Interviewer: The target is TATA-box-binding protein-associated factor RNA polymerase I subunit B from Plakobranchus ocellatus: MDQLRQPPELDFSSTYGLAERWRKWKQSMQLYLDLAMKAKSDEEKCSAFLYLIATEGREIFNTFNLDEQKLQNLIDAFDNYCKPKENITVKKSNENRNI

The starting design is a 92-residue minibinder: SKEEDAKVFLRSVMILIENPDEYSEAEFEEIMKEYYKNYGSLWPENKMKGFEALLERIKTYLLENAEGKYSEEDVEAFKEKARKVVEELINQ

This is the structural model for those sequences.
Amino acid sequence: MDQLRQPPELDFSSTYGLAERWRKWKQSMQLYLDLAMKAKSDEEKCSAFLYLIATEGREIFNTFNLDEQKLQNLIDAFDNYCKPKENITVKKSNENRNI
Amino acid sequence: SKEEDAKVFLRSVMILIENPDEYSEAEFEEIMKEYYKNYGSLWPENKMKGFEALLERIKTYLLENAEGKYSEEDVEAFKEKARKVVEELINQ
Repeated sequence: MDQLRQPPELDFSSTYGLAERWRKWKQSMQLYLDLAMKAKSDEEKCSAFLYLIATEGREIFNTFNLDEQKLQNLIDAFDNYCKPKENITVKKSNENRNI
Repeated sequence: SKEEDAKVFLRSVMILIENPDEYSEAEFEEIMKEYYKNYGSLWPENKMKGFEALLERIKTYLLENAEGKYSEEDVEAFKEKARKVVEELINQ
């Protein structure tokens, strides 16, 4: 009986608050996978993840070029994508670091 | 494995405690039913009372905290208490 609420779509249209929206979405998704899909394979859970994160999330996923599609790798990749832009800026400006 | 299932249970408990505004009482009841269906065999009968008591305390906590009644410090203290209860039940 799979009556558990699915996580709502994650909104990627703005970076404002994205890290917190991702943190909450990730926890809701993990609870759903742990309970409603406990008996499913890692591959099936990855398919559910990509379905639940919706169209914009799938487009972002397509940019990751993951070596191996496992649930933990999906989570880790979105953890990195959804970090505050400061992490991305620091990487880009690493050669220009004078601050 | 029995150890992996216990880790998933603990993770599920922590998610519920950390997100008190995300789940209605009806949703929490469905979560408890699904948990018992999938993980109820983890625990010998003599430990089931401890798990039931923990889940009831989590439900009470969630109902009281639905409006943000508890501080972040209160949430962390409850998480630590829940972790210790789960660890005691697993290790006994």

Where do they meet?

Designer: On a helical stretch of the target from Lys24 to Ala36, plus loop residues Asp2 to Arg5 and Lys38. Every structure and binding effect here is computed, not measured.

Interviewer: Is the E18M variant predicted to be the better binder?

Designer: No, predicted worse. Glu18, on the binder's first helix, hydrogen-bonds to target Gln27. Methionine is a poor substitute for that polar partner, and the variant has no reliable pose.

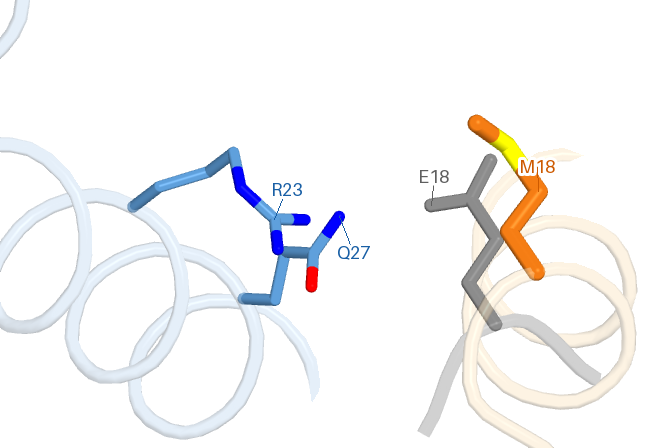
E18M near target Arg23 and Gln27, with the old side chain gray, the new one orange and target residues blue. Throughout, dashed lines are the polar contacts of just the one model drawn; a bond that most other predictions lack is treated as absent in the text.

Interviewer: Does I31D strengthen the binder's hold?

Designer: No, predicted binding weakens. Ile31, on the binder's second helix, rests against target Leu4 and Leu31. With aspartate the placement becomes uncertain, probably because a charge suits those leucines badly.

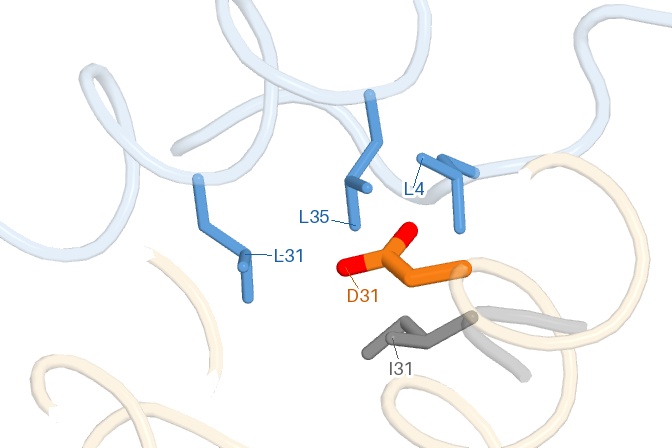
I31D laid onto the earlier pose, with target Leu4, Leu31 and Leu35.

Interviewer: Should I prioritize R57E?

Designer: Yes, predicted binding rises, making it the current lead. Position 57, on the binder's third helix, has no consistent target contact before or after the charge reversal, so contacts don't explain the gain.

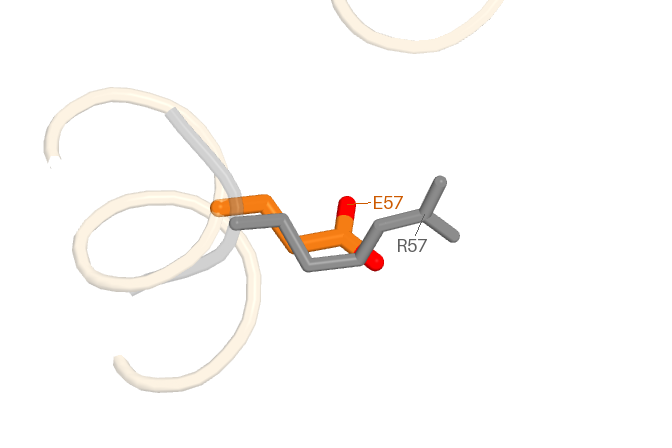
R57E, with the old binder laid onto the new pose and no target residue close enough to draw.

Interviewer: E30L would impair recognition of the target. True?

Designer: True, according to the prediction. Glu30, on the binder's second helix, only grazes target Leu4. Leucine packs against target Asp2, Gln3 and Leu4, but binder Ile15 loses target Gln30, which may offset the added packing.

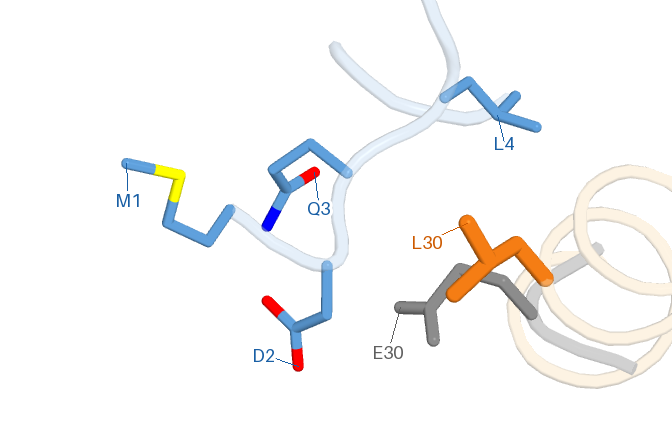
E30L with target Met1, Asp2, Gln3 and Leu4.

Interviewer: Is R11K likely to reinforce the interaction?

Designer: No, it is predicted to undermine it badly. Arg11, on the binder's first helix, lies against target Gln30 and forms a salt bridge with Asp34. Lysine keeps the charge but gives no dependable pose, suggesting arginine's reach and broad hydrogen-bonding tip matter.

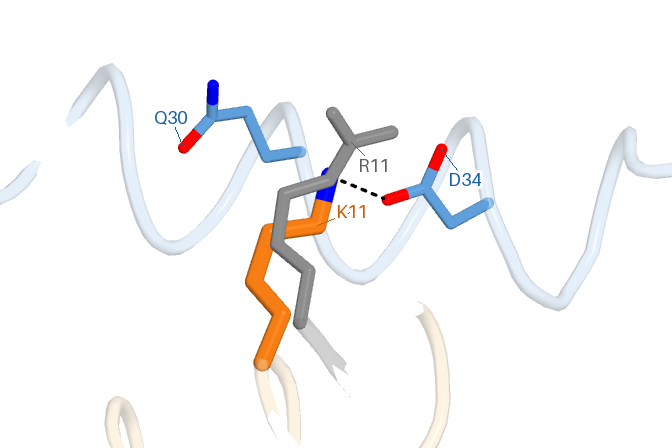
R11K with target Gln30 and Asp34.

Interviewer: How would I15M fare against the current lead?

Designer: Far worse, in the prediction. Ile15, on the binder's first helix, packs against target Gln27 and Gln30. Methionine leaves the complex uncertain; its flexible chain may not reproduce the fit of a compact, branched one.

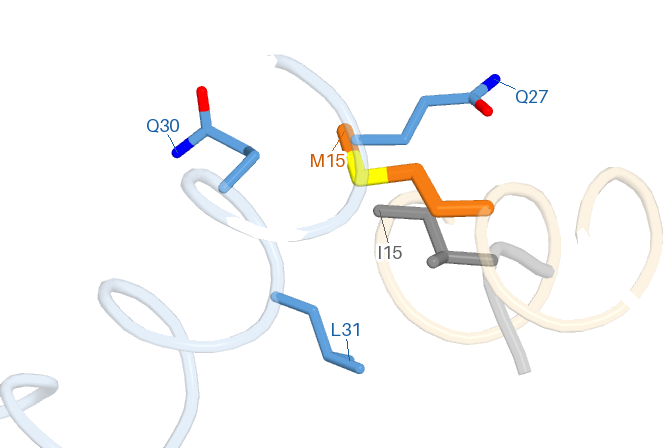
I15M with target Gln27, Gln30 and Leu31.

Interviewer: Is N19H predicted to bind better?

Designer: No, predicted worse. Asn19, in the loop after the binder's first helix, hydrogen-bonds to target Gln27. Histidine does too, so the contacts leave the decline unexplained.

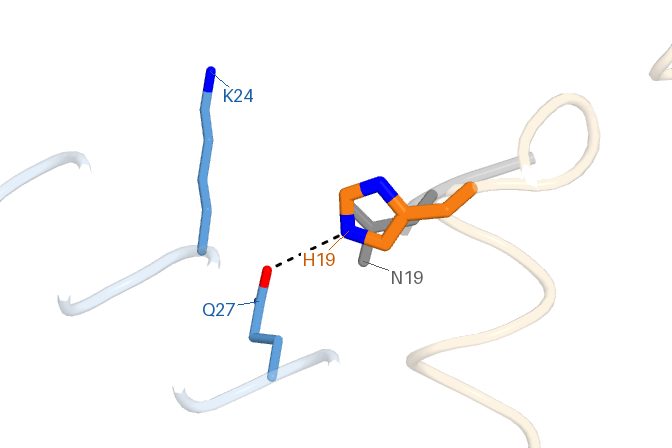
N19H with target Lys24 and Gln27.

Interviewer: Does Y39L strengthen binding?

Designer: No, modelled binding gets weaker. Tyr39, on the binder's second helix, hydrogen-bonds to the backbone of target Asp34 and leans on Lys38. Leucine keeps neither contact. Binder Ser12 gains a hydrogen bond to target Asp34, but binder Asn38 loses its bond to target Leu35's backbone.

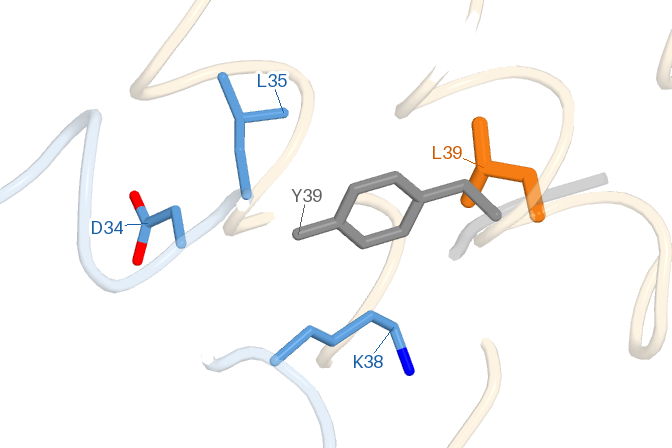
Y39L with target Asp34, Leu35 and Lys38.

Interviewer: Should I prioritize Y39V?

Designer: No, predicted binding falls sharply, and no trustworthy pose emerges. Like leucine, valine lacks the ring and hydroxyl that presumably secure tyrosine's contacts, and it is shorter still.

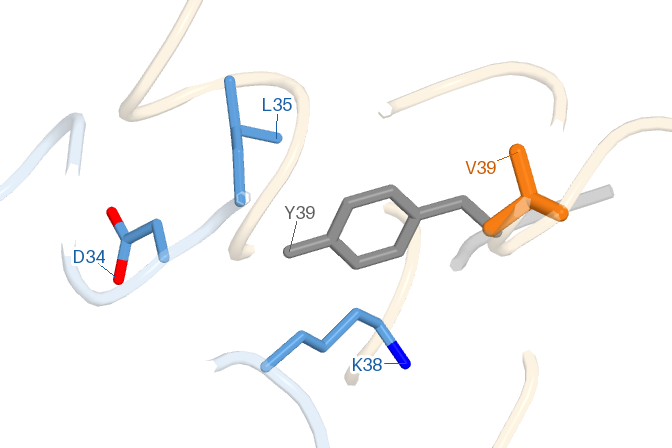
Y39V with target Asp34, Leu35 and Lys38.

Interviewer: Y23Q would impair recognition. True?

Designer: True, and severely, by the prediction. Tyr23, in the loop between the binder's first two helices, packs against target Leu31. Glutamine leaves the pose in doubt, plausibly because it offers less nonpolar surface.

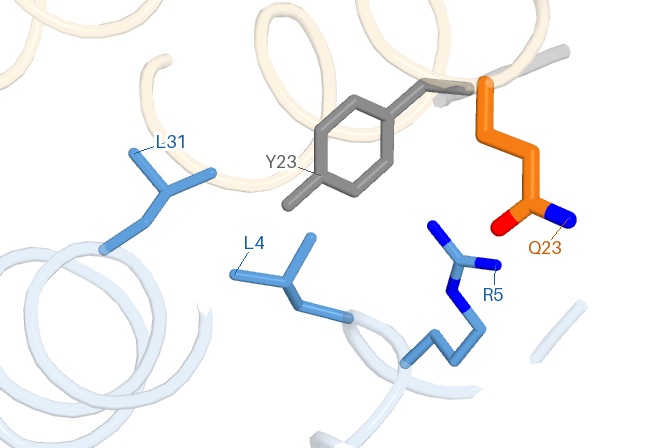
Y23Q laid onto the earlier pose, with target Leu4, Arg5 and Leu31.

Interviewer: Is V8A likely to reinforce the interaction?

Designer: Yes, it is predicted to, and it joins R57E in the current lead. Val8, on the binder's first helix, presses against target Asp34, while alanine only brushes it. Less nonpolar bulk may suit that charged residue, which also partners binder Arg11.

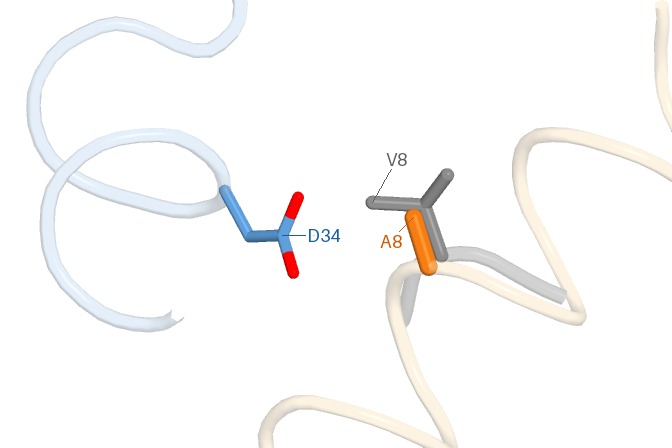
V8A with target Asp34.

Interviewer: How would Y23R compare with that lead?

Designer: It is expected to be far worse. Binder Tyr23 now touches target Leu4, Arg5 and Leu31. Arginine yields no reliable placement; it removes the ring and would put positive charge near target Arg5.

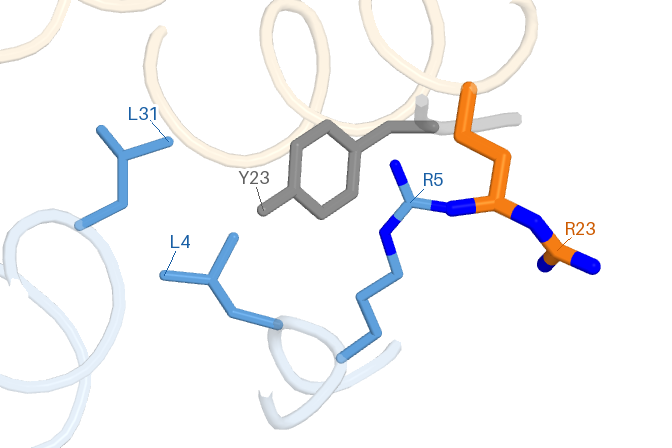
Y23R with target Leu4, Arg5 and Leu31.

Interviewer: Is N38M predicted to be the better binder?

Designer: No, predicted far worse. Asn38, on the binder's second helix, hydrogen-bonds to target Leu35's backbone and packs against Lys38. Methionine keeps only the packing, and binder Glu34 also loses target Leu35. The amide seems to anchor this end of the interface.

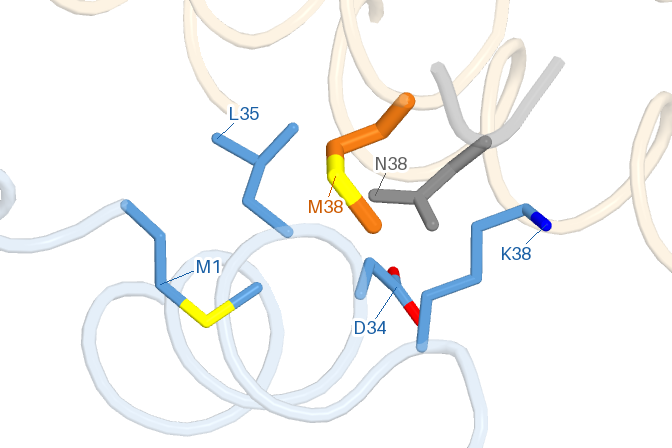
N38M with target Met1, Asp34, Leu35 and Lys38.

Interviewer: Does Y23G strengthen the hold?

Designer: No, computed binding is much weaker, with no settled pose. Glycine has no side chain to meet target Leu4, Arg5 and Leu31. All three replacements remove the aromatic ring, which is the likely common cause.

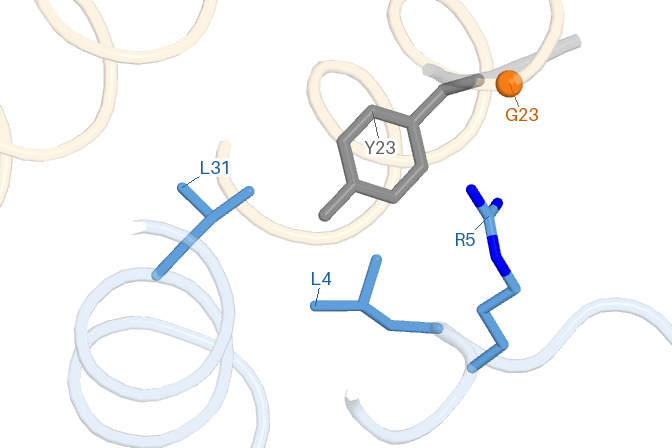
Y23G laid onto the earlier pose, with target Leu4, Arg5 and Leu31.

Interviewer: Should I prioritize E30L on the current lead?

Designer: Yes, predicted binding rises, and the substitution is carried forward. Binder Glu30 now lies against target Asp2, and leucine keeps that contact, perhaps relieving repulsion between two acids. This design differs from the one in the earlier E30L round only by V8A, so the effect appears to depend on context.

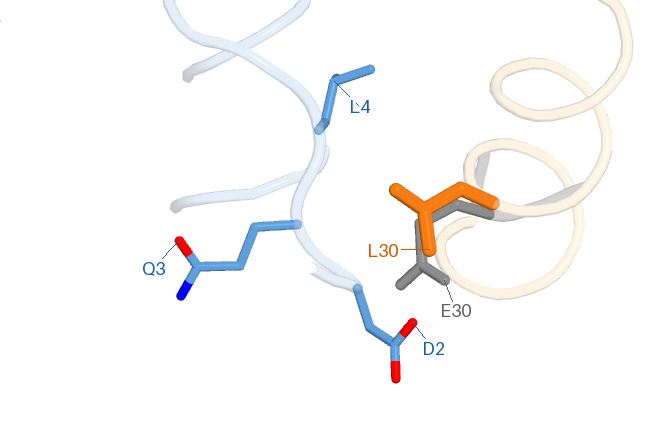
E30L with target Asp2, Gln3 and Leu4.

Interviewer: R11A would impair recognition. True?

Designer: True, the predicted loss is large. Alanine gives up both the packing against target Gln30 and the salt bridge to Asp34. Binder Tyr23 also loses target Leu4, and binder Tyr39 its backbone hydrogen bond, suggesting that Arg11 steadies the wider interface.

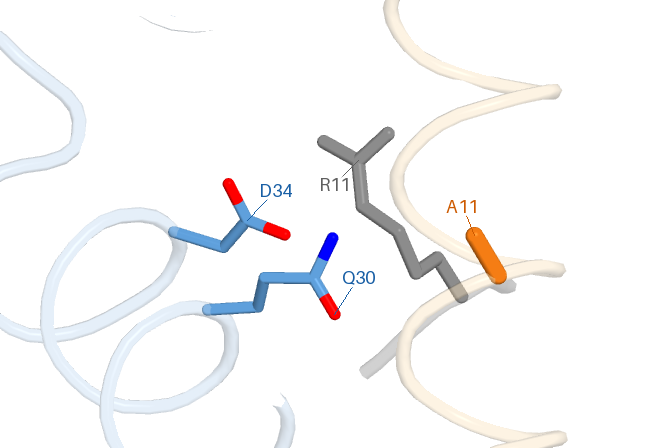
R11A with target Gln30 and Asp34.

Interviewer: Which design comes out best overall?

Designer: The one carrying V8A, E30L and R57E, predicted to bind far better than the start, with a confidently modelled interface: SKEEDAKAFLRSVMILIENPDEYSEAEFELIMKEYYKNYGSLWPENKMKGFEALLEEIKTYLLENAEGKYSEEDVEAFKEKARKVVEELINQ

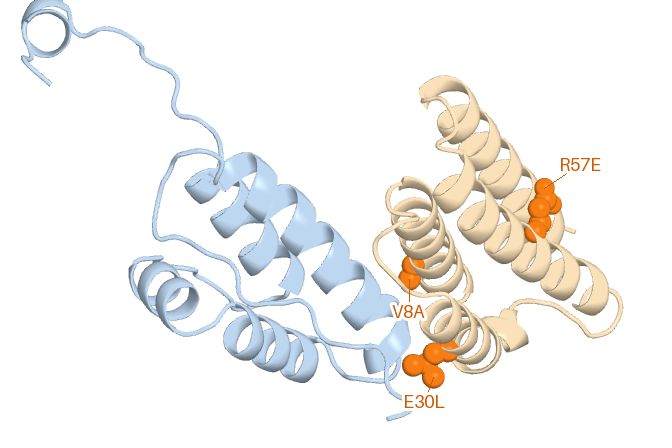
The final complex, with the target pale blue, the binder pale orange and side chains that differ from the start as orange spheres.

Interviewer: So what does this target want from a binder?

Designer: The predictions favor arginine at binder position 11 for target Asp34, isoleucine at 15 against target Gln27 and Gln30, and Glu18 and Asn19 as hydrogen-bond partners for target Gln27. They favor tyrosine at binder position 23 and nonpolar isoleucine at 31 against the target's leucines, with binder Asn38 and Tyr39 bonding to the target's backbone. Binder Asp5 and Glu27 form salt bridges with target Lys38 and Arg5, though neither is varied here.

They also favor small alanine at binder position 8, leucine at 30 once that alanine is present, and glutamate at 57, away from the interface. They argue against removing the ring from binder Tyr23 or Tyr39, putting charge among the target's leucines, trading hydrogen-bonding side chains for methionine, or assuming that similar residues, such as lysine and arginine, are interchangeable.